# Mutational analysis of an antibody Fv modelled against the Pseudomonas carbon storage regulator

The target was a Pseudomonas protein annotated as a carbon storage regulator. The site consisted mainly of β-strands, mixing aliphatic, polar and charged side chains, together with a loop bearing a tyrosine.

Target sequence: MMILLDPGSGLAVNPQDISTMRIDQVQSYEGVVLLLQIRMRTGEQLTISGHRDRPVSLLHKQLLEAK

Starting Fv: VH: EVQLVESGGGLVQPGGSLRLSCAASGFTVSRSRMNWVRQAPGKGLEWVGEIWPIFASSTTHYAESVKGRFTISRDDSKNSLYLQMNSLKTEDTAVYYCARFPFLRLSPMTEEENKSPWGQGTTVTVSS VL: DIVMTQTPLSLSVTPGQPASISCKSSQSLVLSDGRNILNWVLQKPGQSPQRLIYEASKRDSGVPDRFSGSGSGTDFTLKISRVEAEDVGVYYCMQTLRLPTFGQGTKLEIK

The two are predicted to dock like this:
């Protein structure tokens, strides 16, 4: 089952191929921004920023529930 | 090993345009906070502008002295950073460096994320 | 914009003697997690700049331990415990917490 990570590019992954994931906090000039860091079992690193219709915390939960 | 190599400098008349390139190897430009910094002859370092990683919406910022005249962009397929300079003035004469500055995280950064290379520079001379 | 002020602007040192460079910022450089986002950059004669110190006190890989950074908030210091001939060049403090800005530079020479 594929889960869409980035609506703009159409990037989707199979959650079973995720090795690790975590939420990172980064400092922008306007405040703290949340990012979802995903390492695929292939070693590929993916970084997903929040979307106003789907925050990073929701995406993180969806990926955890699909595993 | 990380490396940055600038090119595209040259002699140009006031009011002219020039495009600088910066080719990167050993890291991904689109995931980095990339910067242009210049140094006028006999002067100190002056920040010109930046472009943030794609995951931070590729946000750009510019020094007031170049705002509206210079544009930073990148090409992911070539792992390259660009500076488009328009309406050039004699005070834009400088060596231009590209540089990576770490994008700030609220957790420990990896060794790779913390690397902060500078290129060798490319010279722009704006003269009649 | 954060203004960075260095003192002295020029420094002439006998080999083997210590050197100290001060940098003051017009605003606090403390990130929300307590780190000070202050860098020291060296430009040797005829070369491009290179970072020596990040986060006020952390040495980059390959930087000799005779270089040490200290300070917090708005006041920062770079010290070289024993100056060597290879240390000549211009030292800049630089903040990257906001729109990046540099100090005026401190030229270090051997006398």
């Amino acid at each position: 089952m594929m889960i869409l990570l980035d609506p703009g590019s159409g990037l989707a992954v199979n959650p079973q191929d995720i090795s690790t994931m975590r939420i990172d906090q980064v400092q922008s000039y306007e405040g703290v921004v949340l990012l979802l860091q995903i390492r695929m079992r292939t070693g590929e690193q993916l970084t997903i920023s929040g979307h106003r219709d789907r925050p990073v915390s929701l995406l993180h939960k969806q990926l955890l529930e699909a595993k | 090993e990380v490396q940055l190599v600038e090119s595209g400098g040259g002699l140009v008349q006031p009011g002219g345009s020039l495009r600088l390139s910066c080719a990167a190897s050993g890291f991904t430009v689109s995931r980095s906070r990339m910067n242009w910094v210049r140094q006028a002859p006999g002067k100190g370092l002056e920040w010109v502008g930046e472009i943030w990683p794609i995951f931070a919406s590729s946000t750009t910022h510019y020094a007031e002295s170049v705002k509206g005249r210079f544009t930073i962009s990148r090409d992911d397929s070539k792992n390259s950073l660009y500076l488009q300079m328009n309406s050039l003035k004699t005070e834009d004469t400088a060596v231009y460096y590209c540089a990576r500055f770490p994008f700030l995280r609220l957790s420990p950064m990896t060794e790779e994320e913390n690397k902060s290379p500078w290129g060798q520079g490319t010279t722009v001379t704006v003269s009649s | 914009d954060i203004v960075m002020t260095q003192t002295p602007l020029s420094l002439s040192v006998t080999p083997g003697q210590p050197a100290s460079i001060s940098c003051k910022s017009s605003q606090s450089l403390v990130l929300s997690d307590g780190r000070n986002i202050l860098n020291w950059v060296l430009q040797k004669p005829g070369q491009s700049p290179q970072r020596l110190i990040y986060e006020a006190s952390k040495r980059d890989s390959g930087v000799p331990d005779r270089f040490s950074g200290s300070g917090s908030g708005t006041d920062f210091t770079l010290k070289i415990s024993r100056v060597e001939a290879e240390d000549v060049g211009v030292y800049y403090c630089m903040q990257t917490l906001r729109l990046p800005t540099f100090g005026q530079g401190t030229k270090l020479e051997i006398k």

Residues were numbered sequentially along each chain, and those without a heavy-chain or light-chain label belong to the target. All structures and binding effects came from computation, not experiment.

## 1. Heavy-chain A56→L

Heavy-chain A56, in CDR-H2, had no stable contact with the target. With leucine in its place, computed binding went up sharply, and the mutation was carried forward. The leucine packed against V26 and V33, while heavy-chain E50 gained packing with Y29 and heavy-chain F55 lost a backbone hydrogen bond to S49. The larger side chain probably covered a hydrophobic patch beyond the reach of alanine.

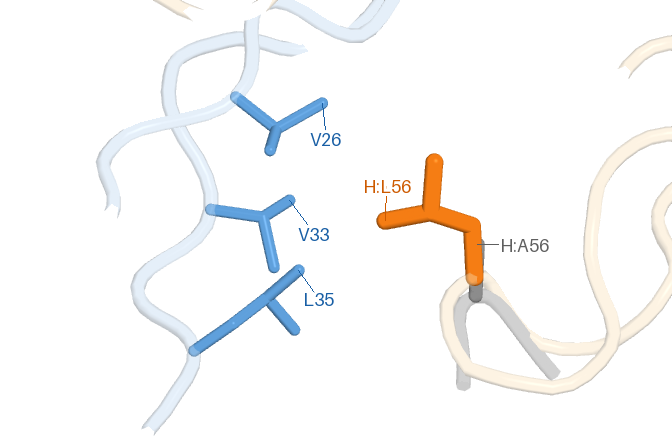
Heavy-chain A56→L beside V26, V33 and L35, with the old side chain gray, the new one orange and target residues blue. Only one of the repeated predictions is pictured each time, with dashes for its possible hydrogen bonds; only those that persist from model to model count as bonds in the text.

## 2. Heavy-chain L56→D

The leucine lying against V26 and V33 was next exchanged for aspartate. This design ranked lower than the best design so far. Aspartate left the valines and only grazed S28, and heavy-chain W52 lost its packing with S28. A carboxylate, costly to remove from water, presumably suited this nonpolar patch poorly.

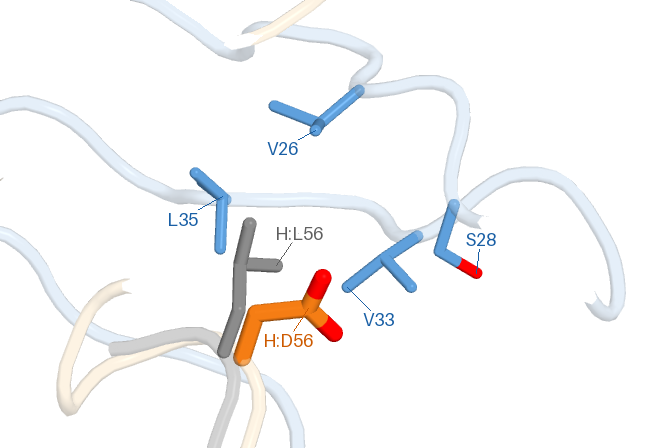
Heavy-chain L56→D with V26, S28, V33 and L35.

## 3. Heavy-chain R105→L

In CDR-H3, heavy-chain R105 packed against D24 and formed a salt bridge with it, but also lay near the positively charged R22. Predicted affinity was higher with leucine, which was retained. Packing with D24 persisted, heavy-chain S107 gained a hydrogen bond to D24, and heavy-chain L104 settled against Q27. Heavy-chain F55 recovered its bond to S49, although heavy-chain L56 lost contact with V26. Relief of charge repulsion, together with these adjustments, may have outweighed the lost salt bridge.

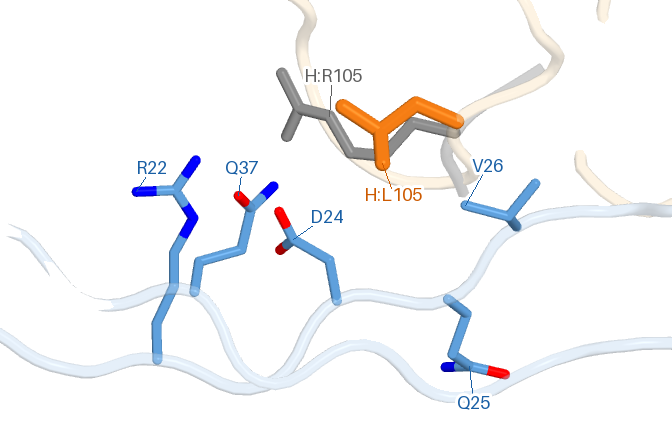
Heavy-chain R105→L with R22, D24 and V26.

## 4. Heavy-chain L106→E and light-chain R98→K

Heavy-chain L106, in CDR-H3, shared a backbone hydrogen bond with Q25 and packed against Q25 and V32. Light-chain R98, in CDR-L3, lay against Y29, hydrogen-bonding to the tyrosine's backbone and also engaging it through its own backbone. Together, the mutations were computed to be strongly unfavorable. Glutamate kept the Q25 contacts but lost V32, and lysine kept only the bond from its backbone. Either loss could have contributed, and this design alone could not separate them.

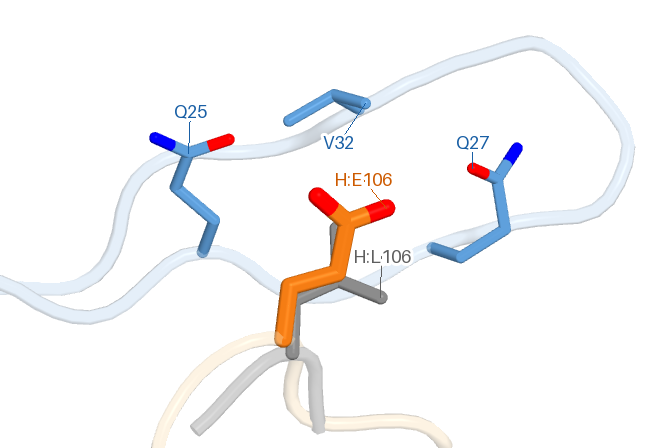
Heavy-chain L106→E with Q25, Q27 and V32.

## 5. Heavy-chain E113→Q

Heavy-chain E113, further along CDR-H3, made only glancing contact with R22 and Q37. Conversion to the neutral amide was predicted to be harmless, but offered no advantage and was not kept. Glutamine still brushed Q37, suggesting a peripheral position where the charge mattered little.

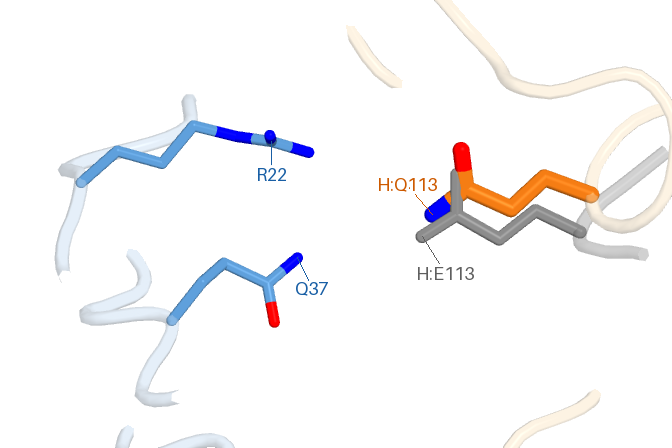
Heavy-chain E113→Q with R22 and Q37.

## 6. Heavy-chain S107→D

Aspartate replaced heavy-chain S107, the CDR-H3 serine hydrogen-bonded to D24. Computed binding was essentially unchanged, so serine stayed. The aspartate packed against D24 and bonded to the backbone of Q25, gains that may have been cancelled by bringing negative charges together.

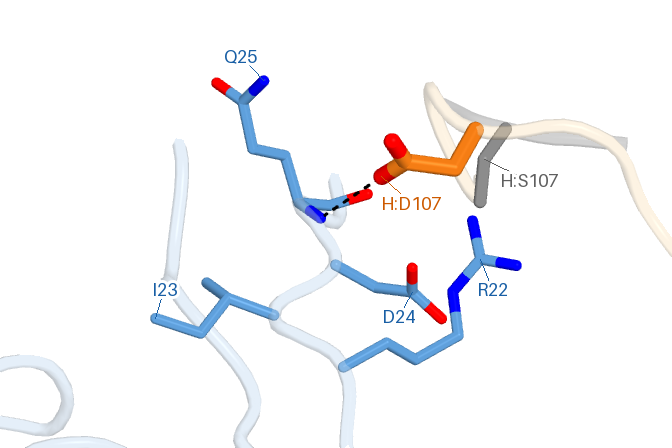
Heavy-chain S107→D with R22, D24 and Q25.

## 7. Heavy-chain R31→E and light-chain R98→Y

This design altered heavy-chain R31, which hydrogen-bonded to T47 from CDR-H1, and light-chain R98, which packed against and bonded to Y29. Predicted affinity was lower. Glutamate merely skimmed Q45 and T47, and the new tyrosine preserved only its backbone bond to Y29. Heavy-chain L56 regained V26, while heavy-chain L104 lost its packing with Q27. The missing arginine contacts were a plausible cause, though neither mutation could be singled out.

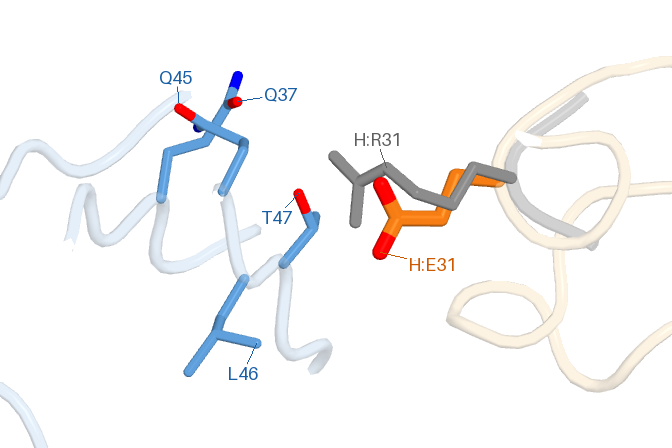
Heavy-chain R31→E with Q45 and T47.

## 8. Heavy-chain L105→Y

Heavy-chain L105, which rested against D24, was enlarged to tyrosine. The design ranked about level with the best design so far, and leucine remained. Tyrosine packed against V26 instead of D24, so the position appeared to accept uncharged side chains of different shapes.

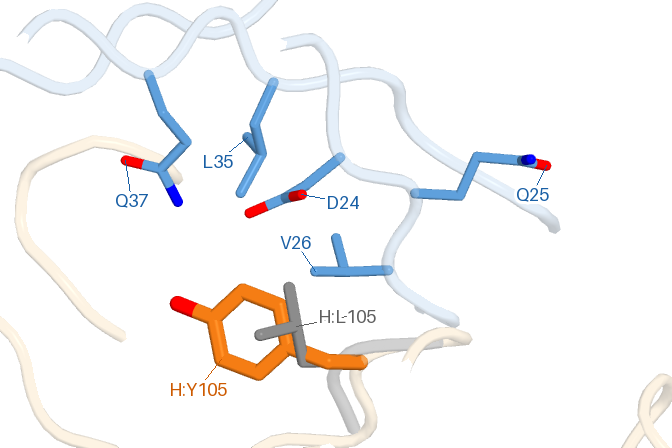
Heavy-chain L105→Y with D24, V26 and L35.

## 9. Heavy-chain R33→E and L104→V

Heavy-chain R33, in CDR-H1, hydrogen-bonded to Y29, while heavy-chain L104, in CDR-H3, packed against Q27 and paired with its backbone. When both were mutated, computed binding went down steeply. The Fv could not be placed reliably on the target, so no new contacts could be assigned. Charge reversal near Y29, or a shorter, β-branched residue against Q27, might have been responsible, but both explanations remained conjecture.

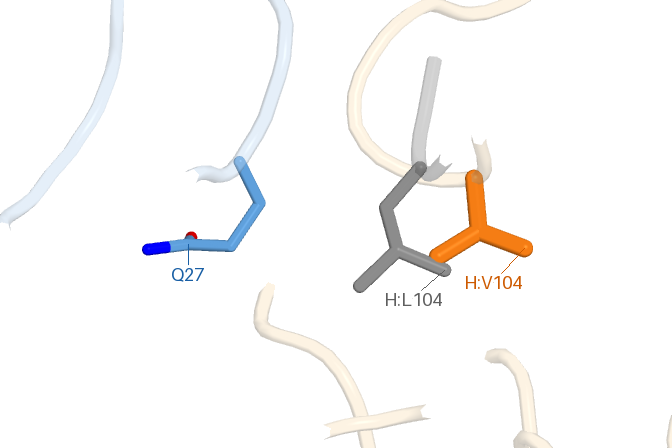
Heavy-chain L104→V beside Q27, with the variant superimposed on the earlier design's pose.

## 10. Heavy-chain L106→S

Heavy-chain L106, packed against Q25 and V32, was shortened to serine. The mutation was predicted to be harmful. Serine maintained the backbone pairing and added hydrogen bonds to D24 and the Q25 backbone, but gave up the leucine's packing. Heavy-chain L56 and L105 gained contact with V26, and the backbone of heavy-chain S107 bonded to D24, whereas light-chain S32 lost its hydrogen bond to Q27. The added contacts apparently could not make up for uncovering V32 and Q25.

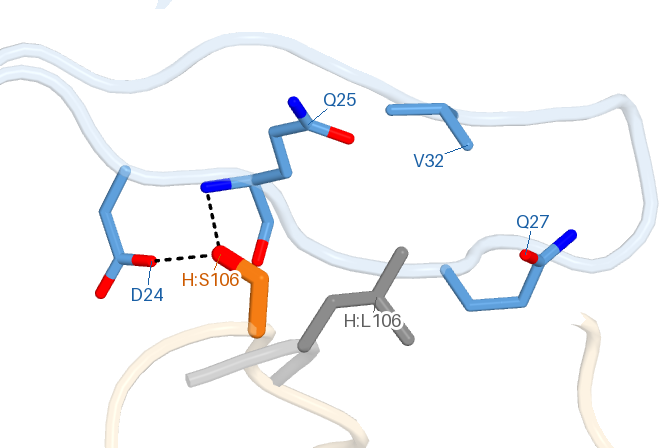
Heavy-chain L106→S with D24, Q25 and V32.

## 11. Light-chain L97→I

Light-chain L97, in CDR-L3, scarcely reached Y29. Predicted affinity was about the same with isoleucine, which was not adopted. Its contact with Y29 was equally marginal, probably leaving the change in branching with little to affect.

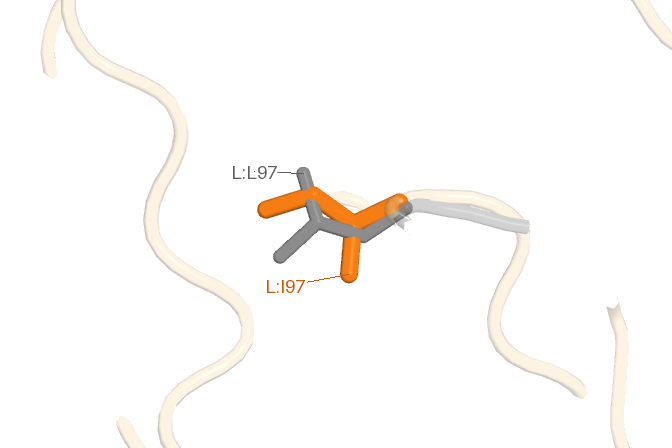
Light-chain L97→I, with no target residue near enough to be drawn.

## 12. Heavy-chain R33→I and E50→W

Heavy-chain R33 and E50 both hydrogen-bonded to Y29, and the glutamate, in CDR-H2, also packed against it. The design with isoleucine and tryptophan ranked far lower. Isoleucine made no lasting contact, and tryptophan only grazed Y29. Heavy-chain W52 lost its packing with Y29, light-chain R98 its backbone bond to Y29, and light-chain S32 its bond to Q27, while heavy-chain E113 approached the like-charged D24. Replacing the tyrosine's polar partners seemed to disrupt the whole pocket around it, although the share of each mutation was unresolved.

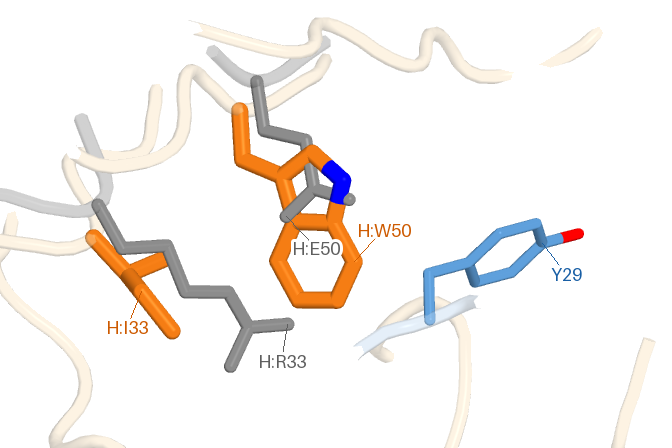
Heavy-chain R33→I and E50→W with Y29.

## 13. Heavy-chain R31→I

Heavy-chain R31, the hydrogen-bond partner of T47, was now mutated alone. Isoleucine was computed to be unfavorable. It had no persistent contact with the target, and the other contacts were unchanged. Consistent with design 7, reaching T47 probably required a long side chain able to donate a hydrogen bond.

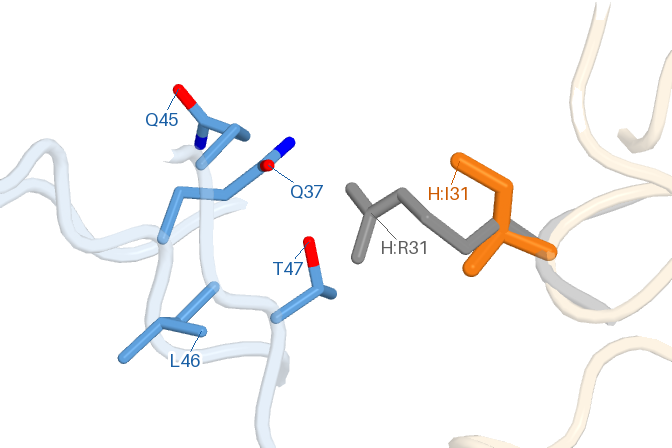
Heavy-chain R31→I with Q45 and T47.

## 14. Light-chain R98→K

Light-chain R98, with its packing and hydrogen bonds at Y29, was changed to lysine on its own. The mutation was computed to be neutral, and arginine was kept. As in design 4, only the bond from the residue's own backbone survived. The arginine's side-chain contacts thus appeared dispensable, pointing to heavy-chain L106→E as the main liability in that design.

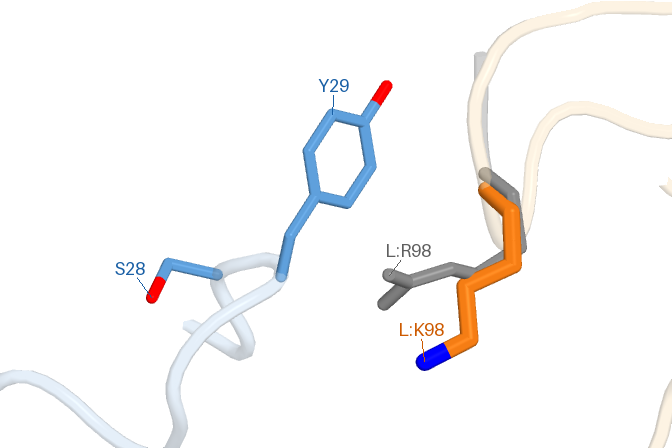
Light-chain R98→K with S28 and Y29.

## 15. Heavy-chain L106→Q

Glutamine took the place of heavy-chain L106, which had covered Q25 and V32. Computed binding went down. Glutamine held the Q25 contacts and added a hydrogen bond to Q27, and heavy-chain L56 regained V26, but packing with V32 was lost. Every polar replacement at this position shared that loss, suggesting that hydrophobic contact with V32 was worth more than extra hydrogen bonds.

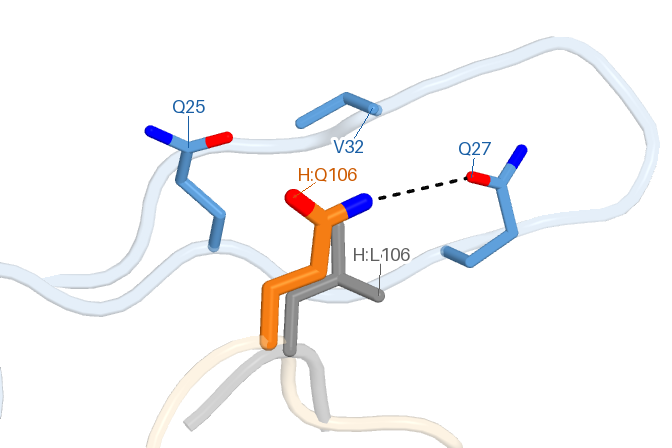
Heavy-chain L106→Q with Q25, Q27 and V32.

## 16. Heavy-chain F103→L and S107→R

Within CDR-H3, heavy-chain F103 packed against V26, and heavy-chain S107 hydrogen-bonded to D24. The paired mutations were predicted to be helpful, and both were retained. Arginine formed a salt bridge with D24 and packed against D24 and R22, despite the latter's like charge. The new leucine hardly reached V26, but heavy-chain L56 and L105 both gained packing there; light-chain S32 lost its bond to Q27. The salt bridge and the repacking around V26 were both plausible contributors, but neither mutation was tested alone.

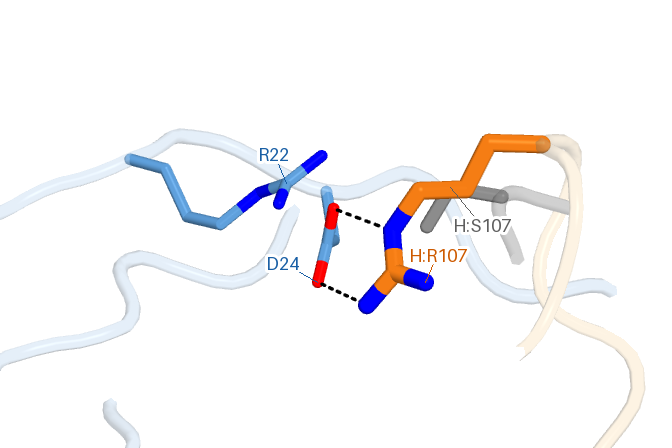
Heavy-chain S107→R with R22 and D24.

## The resulting design and the preferences of the site

Design 16 was the best overall, carrying heavy-chain A56→L, F103→L, R105→L and S107→R. It ranked far higher than the starting Fv, and its interface was predicted with confidence.

Final Fv: VH: EVQLVESGGGLVQPGGSLRLSCAASGFTVSRSRMNWVRQAPGKGLEWVGEIWPIFLSSTTHYAESVKGRFTISRDDSKNSLYLQMNSLKTEDTAVYYCARFPLLLLRPMTEEENKSPWGQGTTVTVSS VL: DIVMTQTPLSLSVTPGQPASISCKSSQSLVLSDGRNILNWVLQKPGQSPQRLIYEASKRDSGVPDRFSGSGSGTDFTLKISRVEAEDVGVYYCMQTLRLPTFGQGTKLEIK

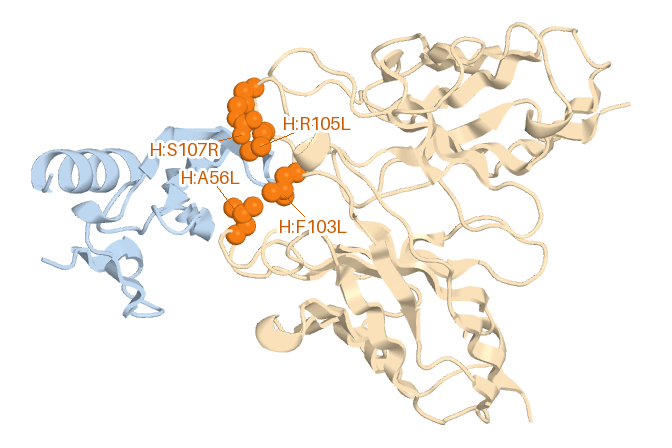
The final complex, with the target pale blue, the Fv pale orange and side chains that differ from the start shown as orange spheres.

The predictions favored a binder that paired the backbone of heavy-chain L104 and L106 with Q27 and Q25 and covered the nearby valines with hydrophobic side chains. Leucine was the best residue tried at heavy-chain position 56, against V26 and V33, and at heavy-chain position 106, against V32. Near R22 and D24, the effect of charge depended on placement: leucine or tyrosine suited heavy-chain position 105, whereas arginine was favored at heavy-chain position 107, at least alongside heavy-chain L103.

The favored designs also enclosed Y29, with hydrogen bonds from heavy-chain R33 and E50, packing from heavy-chain W52 and H61, and backbone bonds from light-chain R98 and L99. Heavy-chain R31 reached T47, and heavy-chain F55, never varied, covered L35 and T47. Conservative changes were tolerated at heavy-chain position 113 and light-chain positions 97 and 98. In the heavy chain, the predictions argued against a very small or acidic residue at position 56, a polar one at 106, loss of the arginine at 31, and combinations that removed the polar partners of the target's Y29.